# A nanobody against a bacterial cytochrome c

Target, a bacterial cytochrome c (possibly a single domain): MVPVTLFLAVMHSAFQISFAADRHEMTHDKIQQKQSGDSDKRVSLNLPPMMKEHQLQNMRNHLQAVQEIVNYLSAGNFDAASRTAREKLGLTEDMKKMCNMFENEGFRKMGFAFHESGDRLGDVLKEKDLKKSLSSLSSMLQKCVACHATYKQ

Starting nanobody: QVQLVETGGGLVQPGGSLRLSCAASGFTESKGDDGWARQVPGKGLEWVSYIDEDGNKQYQDSVKGRFTISRDNAKSTVYLQMNSLKPEDTAVYYCATFHSDGSGGYYILSWGQGTQVTVSS

Here is the predicted structure of the unmutated complex.
């Protein structure tokens, strides 16, 4: 049986390696991803190259924040989970500016809705109710799923 | 905590020039990418120029040949030289920097407060 702690450590290392590899692939994306244009029915955001790189890193930040929240919940640390949700996933002023950089209205609206749900998760986490917290987290993650099913970079 | 302060905005006649500066403080690590965006009246927030960590520069088509981004890493400062200014360049200009937020491994985009540029006769 692999302990949860060992699994999380391996995932952390894979995330950091994946981040470096993703940065290299984003550089090559300036040449155009062949796969995305042929059979993919998602809506392209048609981002400038540097916005693609920043958006991909922003997606990695979101995944890291979710992992940290789950880790804090496993330790019973609802206050740290709440701070992570609001600071890393919530609708901060910097996040409002980032969302407003996207020309596609549907994507902007989904971005605002997602980050508002990050603030709601932070509020729910302060109630220290594990079942309610997991339900709120699931609702927030559904927005990730919906957005990734609809849009591509 | 990183703080970004823009200076150099103001009122200028069409055809004039301005140089924007963005001084950053509170970094604990090397910089990544830096850039400028603007909020044009009646339009949303739009990117203007970026300089990546390798020094490669990019510009929005409407400013190519007129605007030049540069960076002085020793001073933690990013510049935007704006020449041949037009009324449509009127906007609040924001700098942004993509950086590590220290311990925790996050790599985030931080924004300044903005500086007004007005191009009017």
């Amino acid at each position: 049986m692999v302990p949860v702690t060992l699994f999380l450590a391996v995932m952390h290392s894979a995330f950091q390696i994946s981040f470096a590899a993703d940065r290299h692939e984003m550089t090559h994306d300036k040449i155009q991803q062949k796969q995305s244009g042929d059979s993919d029915k998602r809506v392209s955001l048609n981002l400038p190259p540097m916005m693609k790189e920043h958006q991909l890193q922003n997606m990695r930040n979101h995944l890291q924040a979710v992992q940290e929240i789950v880790n804090y919940l496993s330790a019973g640390n609802f206050d740290a989970a709440s701070r992570t949700a609001r600071e890393k996933l919530g609708l901060t002023e910097d996040m409002k500016k980032m969302c407003n950089m996207f020309e596609n209205e549907g994507f902007r609206k989904m971005g605002f809705a997602f980050h508002e749900s990050g603030d709601r998760l932070g509020d729910v986490l302060k109630e220290k109710d594990l079942k309610k917290s997991l339900s709120s987290l699931s609702s927030m993650l559904q927005k990730c799923v919906a957005c990734h099913a609809t849009y591509k970079q | 905590q990183v703080q970004l302060v823009e200076t150099g905005g103001g009122l200028v006649q069409p055809g004039g020039s301005l140089r924007l500066s963005c001084a950053a403080s509170g970094f604990t690590e090397s910089k990544g990418d830096d850039g400028w965006a603007r909020q044009v009246p009646g339009k949303g927030l739009e990117w203007v120029s970026y300089i990546d960590e390798d020094g490669n520069k990019q510009y929005q088509d409407s400013v190519k040949g007129r605007f030049t981004i540069s960076r002085d890493n020793a001073k933690s400062t990013v510049y935007l030289q704006m020449n041949s200014l037009k009324p449509e360049d009127t906007a609040v200009y924001y700098c942004a920097t993509f950086h590590s937020d220290g311990s925790g491994g996050y790599y985030i985009l931080s924004w300044g407060q903005g500086t007004q540029v007005t191009v009017s006769s």

Residues are numbered sequentially along each chain, without an antibody numbering scheme. The structures and binding outcomes were all predicted, with no experiments behind them.

The site was largely helical. The nanobody's CDR1 and CDR2 met target Met50, Met51 and His54, while CDR3 lay along the polar stretch from Gln57 to Glu68 and reached Lys88. Its framework covered target Asp94, Lys97 and Met101. Each step mutated the nanobody's best design so far, called the parent.

## Step 1. F98Y, Y106W, I108M

The variant carrying F98Y, Y106W and I108M lost predicted binding strength against the parent. In CDR3, Phe98 had rested on target His54 and Gln57, and Ile108 had grazed Asn61. Tyr106 had lain against target Asn61, Gln64, Ala65, Glu68 and Lys88, hydrogen bonding to Glu68 and the Ala65 backbone.

Tryptophan is bulkier and lacks tyrosine's hydroxyl, so it may have fitted poorly. No reliable pose emerged to test that idea.

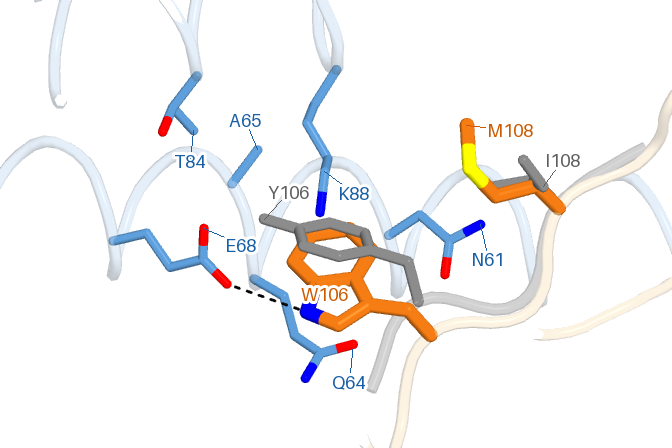
Y106W and I108M near target Asn61, Glu68 and Lys88, with old side chains gray, new ones orange and target residues blue. Each close-up shows one of several predicted models, with close polar atoms joined by dashes; the text counts only contacts that most of the models share.

## Step 2. I51T, D52V, Y106L

For I51T, D52V and Y106L together, the prediction was much poorer binding. In CDR2, Asp52 had contacted target Met50, which Ile51 only brushed. Leucine at 106 could supply neither the ring nor the hydroxyl of tyrosine, a plausible cost, but the variant could not be placed with confidence.

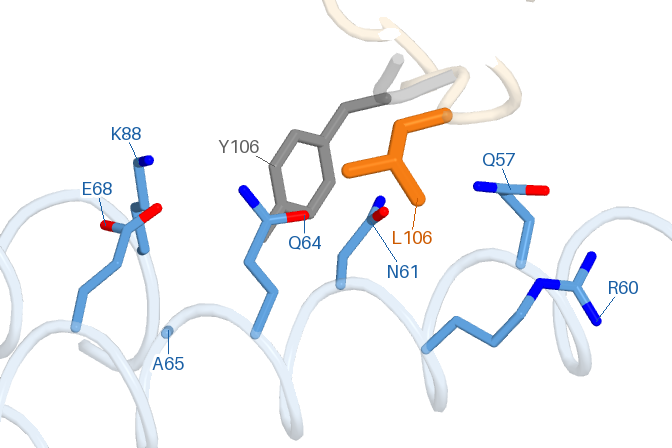
Y106L beside target Asn61, Gln64, Ala65 and Glu68.

## Step 3. Y107L

Once Y107L was introduced, the modelled interaction strengthened, and this variant became the parent. Leucine kept both contacts of the CDR3 tyrosine, packing against target Gln57 and hydrogen bonding through its backbone to Asn61. Neither evidently required a ring. Framework Trp111 lost a hydrogen bond to the target Asp94 backbone, so the contacts did not explain the gain.

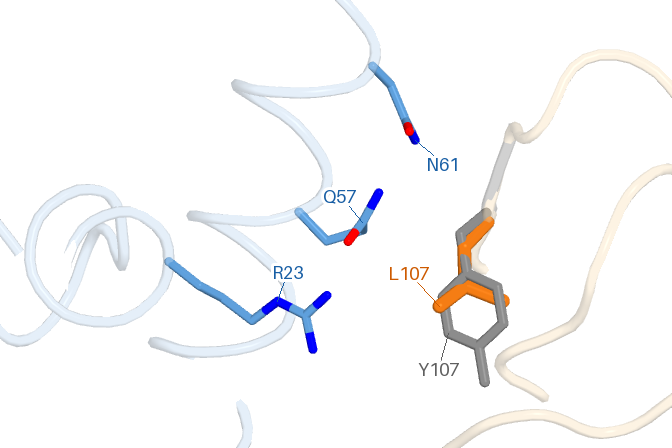
Y107L beside target Gln57 and Asn61.

## Step 4. F98L, G105I, Y106L

The combination of F98L, G105I and Y106L bound far more weakly than the parent in the prediction. It removed the CDR3 rings lying against target His54 and Ala65, and put a branched side chain on a glycine at the edge of target Gln64. Lost packing or a stiffer loop could have been responsible, but no dependable pose was found.

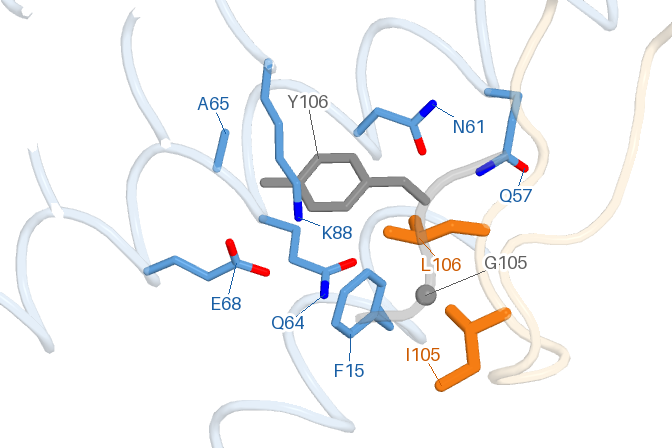
Y106L and G105I near target Gln57, Asn61, Gln64 and Glu68.

## Step 5. F98I, Y106W, L107I

With F98I, Y106W and L107I, predicted binding deteriorated sharply. Isoleucine branches close to the backbone and may have suited neither the contact of position 98 with target His54 nor that of 107 with Gln57. Tryptophan again displaced the hydrogen-bonding Tyr106. The pose was too uncertain to apportion the loss.

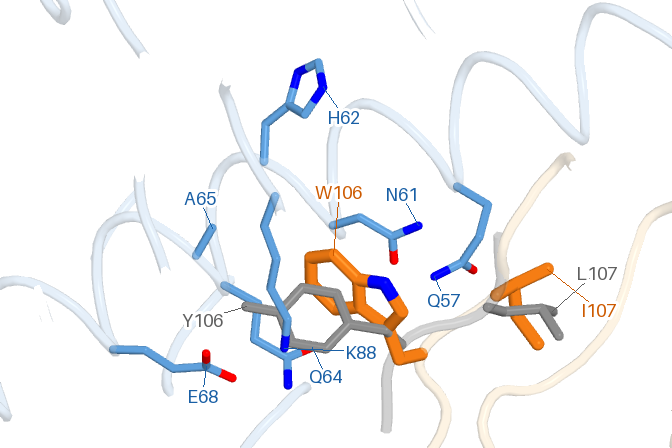
Y106W and L107I near target Gln57, Asn61, Ala65 and Glu68.

## Step 6. Y50H, G104S, G105P

Once Y50H, G104S and G105P were introduced, the computed interaction weakened greatly. The histidine in CDR2 still met target Met50. Ser104 hydrogen bonded to target Asn61 and Gln64, where the glycine backbone had bonded only to Gln64, and Pro105 remained peripheral.

However, binder Asp101 lost its salt bridge to target Lys88, and Tyr106 lost its packing and hydrogen bond at Ala65. Replacing two flexible glycines may have distorted CDR3, although the histidine could also have contributed.

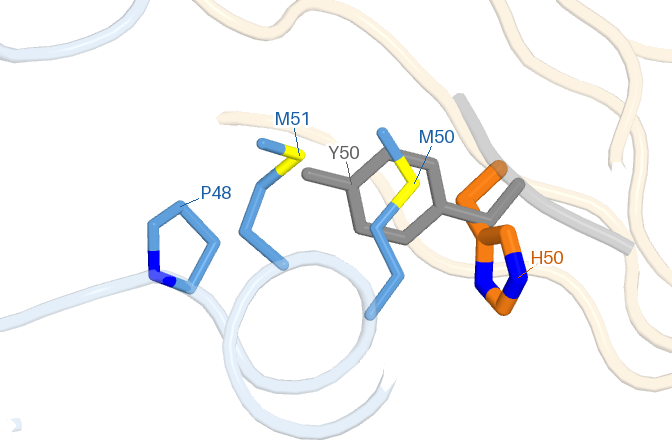
Y50H beside target Pro48, Met50 and Met51.

## Step 7. D33Y, I51V, L109K

The D33Y, I51V and L109K variant fell far below the parent in predicted strength. Asp33 in CDR1 had hydrogen bonded to target His54, albeit near the like charge of target Glu53. Ile51 had made no lasting contact, and Leu109 had skimmed target Asp94 and Met98. A bulky ring at 33 or a charge beside that methionine may have been unwelcome, but the modelling gave no trustworthy pose.

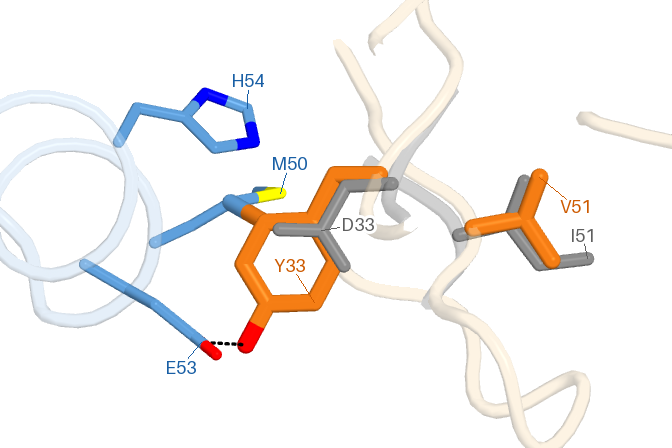
D33Y and I51V near target Met50, Glu53 and His54.

## Step 8. I108F

For I108F, predicted binding held about steady, and the parent was retained. The CDR3 isoleucine had only grazed target Asn61, whereas phenylalanine packed against Lys88. A ring can lie along the hydrocarbon part of a lysine, but this contact brought no clear benefit here.

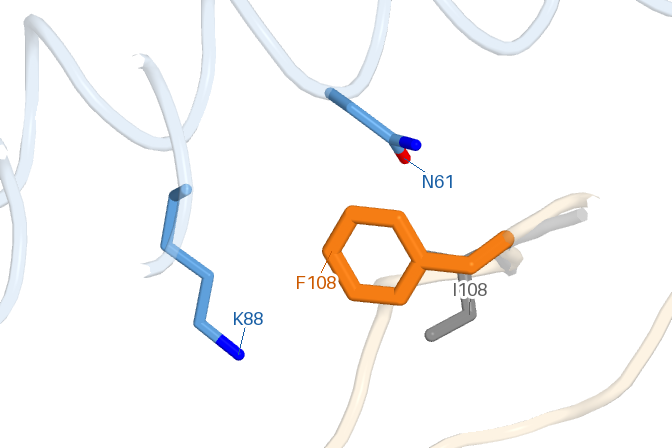
I108F beside target Asn61 and Lys88.

## Step 9. Y50L

Once Y50L was introduced, the predicted interaction became much weaker. Tyr50 had packed against target Met50, and the leucine variant had no convincing pose. Methionine associates well with aromatic faces, and this single mutation suggested that hydrophobicity alone was not enough.

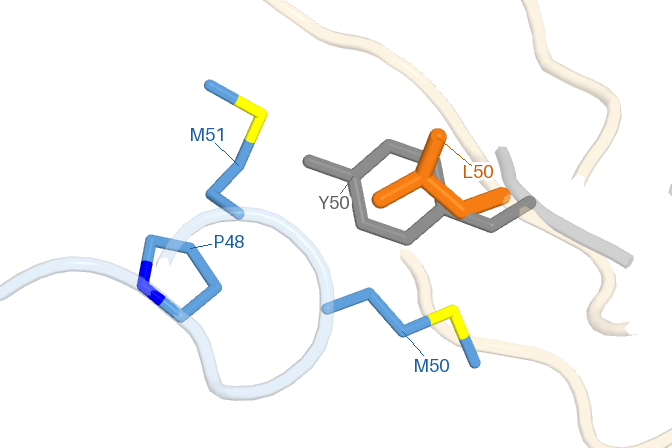
Y50L beside target Pro48, Met50 and Met51.

## Step 10. Y50F, L107Y, I108F

The variant with Y50F, L107Y and I108F gained a great deal of predicted strength and became the parent. Phe50 kept the contact with target Met50 and added His54. The restored Tyr107 made the same contacts as leucine, and Phe108 again reached target Lys88. New hydrogen bonds joined binder Ser103 to target Lys88, the Gly105 backbone to Gln57, and Ser110 to Asp94.

CDR3 appeared to have settled more closely onto the helices. Since I108F alone had been neutral, the gain presumably needed one or both of the other mutations.

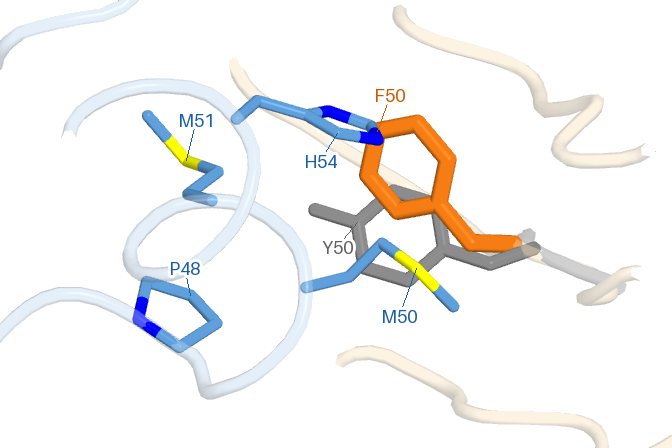
Y50F beside target Met50, Met51 and His54.

## Step 11. F50Y, Q58Y, Y106I

For F50Y, Q58Y and Y106I, the computed result was far poorer binding, with no well-defined pose. Both CDR2 positions had contacted target Met50, and a second ring might have crowded it. Tyrosine at 50 had been tolerated before, so suspicion fell more on Tyr58 or on Ile106, whose side chain could not hydrogen bond to target Ala65 or Glu68.

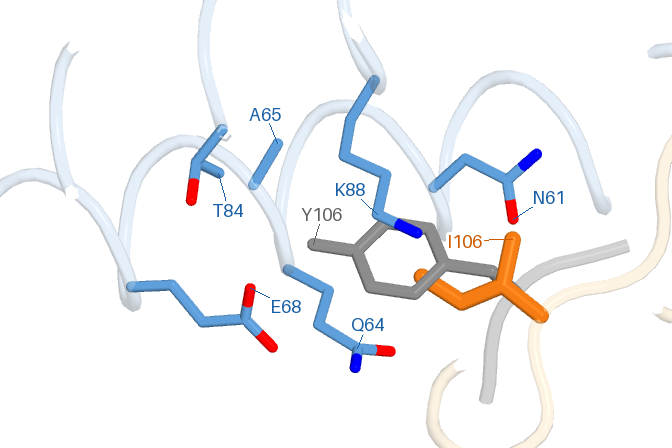
Y106I near target Asn61, Ala65 and Glu68, with the variant laid onto the parent's pose.

## Step 12. G104T, Y106R, L109F

Once G104T, Y106R and L109F were introduced, the modelled interaction weakened severely. Arg106 formed a salt bridge with target Glu68, but gave up Asn61 and Ala65 and brought positive charge close to Lys88. Thr104 lost the glycine's backbone bond to target Gln64, and binder Asp101 lost its bridge to Lys88.

Phe109 packed against target Asp94, Met95 and Met98, where leucine had made only glancing contacts, and packing around His54 rearranged. These additions apparently could not offset the disrupted CDR3 network.

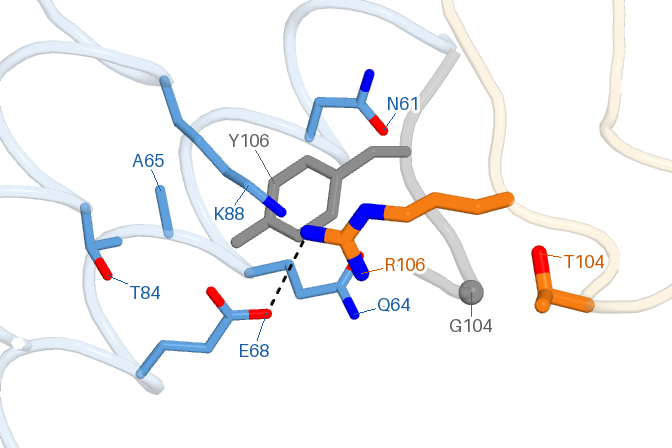
Y106R and G104T near target Gln64, Glu68 and Lys88.

## Step 13. D33E, F50Y, D52M

The D33E, F50Y and D52M variant gained predicted strength and became the parent. Glu33 lost the aspartate's hydrogen bond to target His54, but Tyr50 supplied one while keeping its packing on Met50 and His54. Met52 offered target Met50 a nonpolar neighbor in place of a carboxylate. Binder Trp47 also reached Met50, and Leu109 settled against His54.

Better coverage of this patch may have outweighed the repulsion of binder Glu33 and Glu53 by the target's own Glu53. No mutation could be credited individually.

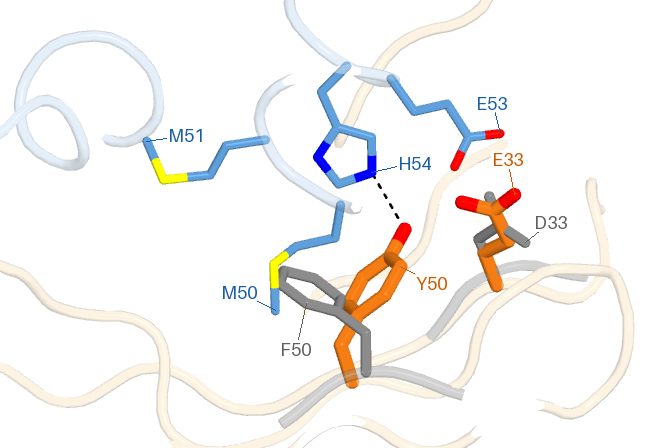
F50Y and D33E near target Met50, Glu53 and His54.

## Step 14. Y107L

With Y107L, predicted binding was essentially unchanged, and the parent kept its tyrosine. Leucine again preserved the packing on target Gln57 and the backbone bond to Asn61, while binder Phe98 gained contact with target Glu53. The benefit seen in step 3 evidently depended on the surrounding sequence.

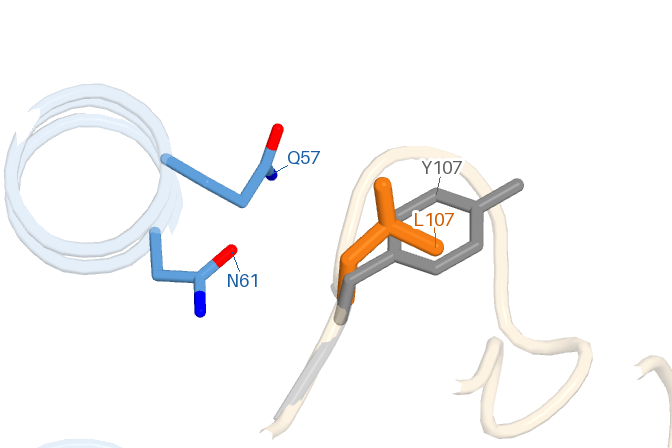
Y107L next to target Gln57 and Asn61.

## Step 15. L109S

Once L109S was introduced, the computed interaction weakened. Leucine had packed against target His54, whereas the small, polar serine contacted Met98. Binder Met52 lost target Met50, and the Gly105 backbone lost its bond to Gln57. A new salt bridge from binder Lys31 to target Glu53 and packing of Trp111 on Met98 did not compensate. The leucine's bulk may have helped seat the neighboring loops.

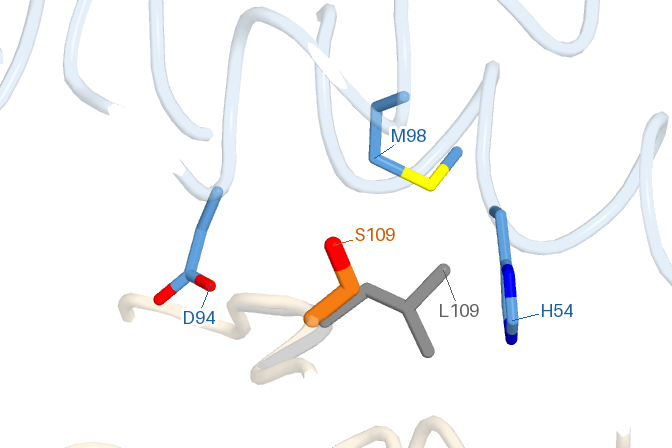
L109S near target His54, Asp94 and Met98.

## Step 16. E33D, M52D, Y106L

The variant with E33D, M52D and Y106L lost much of the parent's predicted strength. Asp33 remained near the like charge of target Glu53, while Asp52 and Trp47 both lost hold of target Met50. Leu106 reached only target Asn61 and Gln64, forfeiting both of tyrosine's hydrogen bonds, and binder Gly104 lost its bond to Gln64. Both aspartates had been present in earlier parents, which made Leu106 the likeliest main cause.

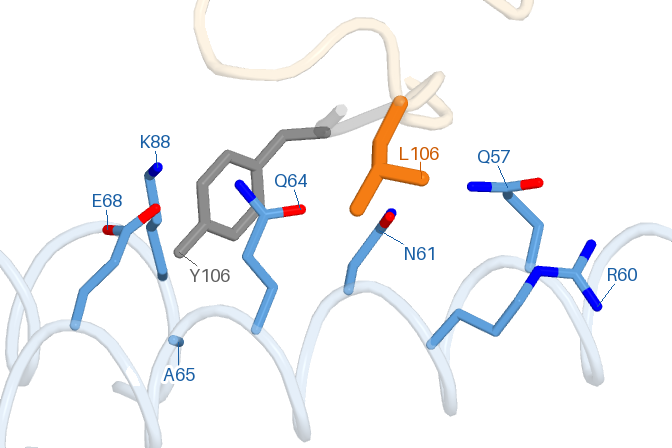
Y106L near target Asn61, Gln64, Ala65, Glu68 and Lys88.

## Step 17. Y50D

For Y50D, predicted binding deteriorated steeply. Aspartate still touched target Met50 but lost tyrosine's packing and hydrogen bond with His54. A short, charged side chain was probably a poor substitute for a broad ring beside methionine, even though binder Glu53 no longer lay near target Glu53.

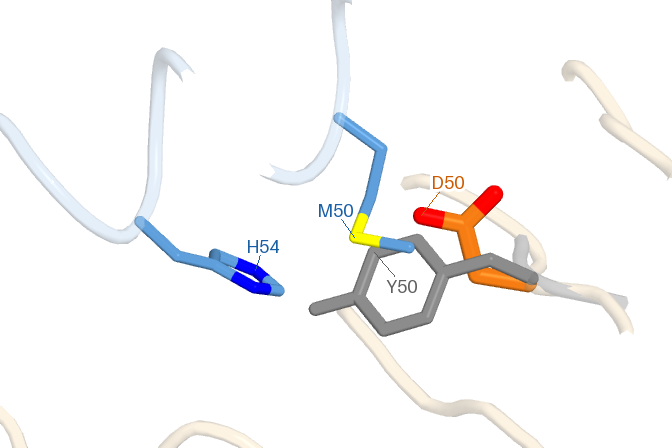
Y50D beside target Met50 and His54.

## The final design

The best design came from step 13. It differed from the start by D33E, D52M and I108F, had a confidently modelled interface, and was predicted to bind far more strongly.

Final nanobody: QVQLVETGGGLVQPGGSLRLSCAASGFTESKGEDGWARQVPGKGLEWVSYIMEDGNKQYQDSVKGRFTISRDNAKSTVYLQMNSLKPEDTAVYYCATFHSDGSGGYYFLSWGQGTQVTVSS

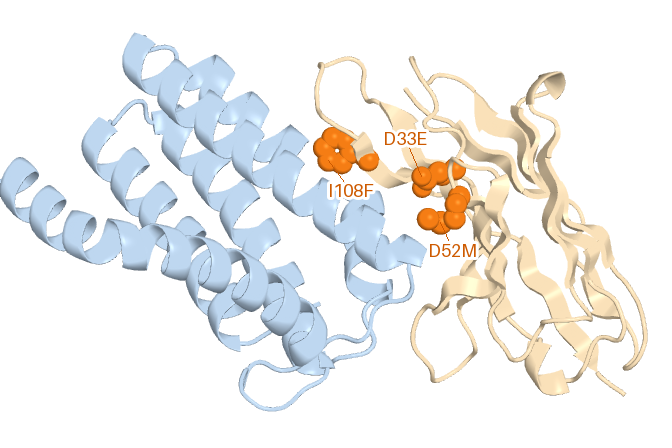
The final complex, with the target pale blue, the binder pale orange and side chains that differ from the start as orange spheres.

## What this target wants from a binder

At target Met50 and His54, the predictions favored tyrosine or phenylalanine at binder position 50, with Leu109 alongside. Met52 suited this patch too, though it arrived with other mutations. Leucine or aspartate at 50 and serine at 109 each lowered predicted binding on their own.

Along the polar helix, the predictions favored Tyr106, with a ring for packing and a hydroxyl for target Ala65 and Glu68. Every variant that replaced it fared worse, as did those replacing Phe98, Gly104 or Gly105, although none of these positions was mutated alone. Position 107 accepted tyrosine or leucine. Target Lys88 was met by binder Asp101, Ser103 and Phe108, while the untested framework residues Leu45, Trp47 and Trp111 covered target Met101.

Overall, the predictions favored aromatic packing at 50 and 106 with an intact network of CDR3 hydrogen bonds. They argued against charge at either position, and against trading those contacts for an isolated salt bridge.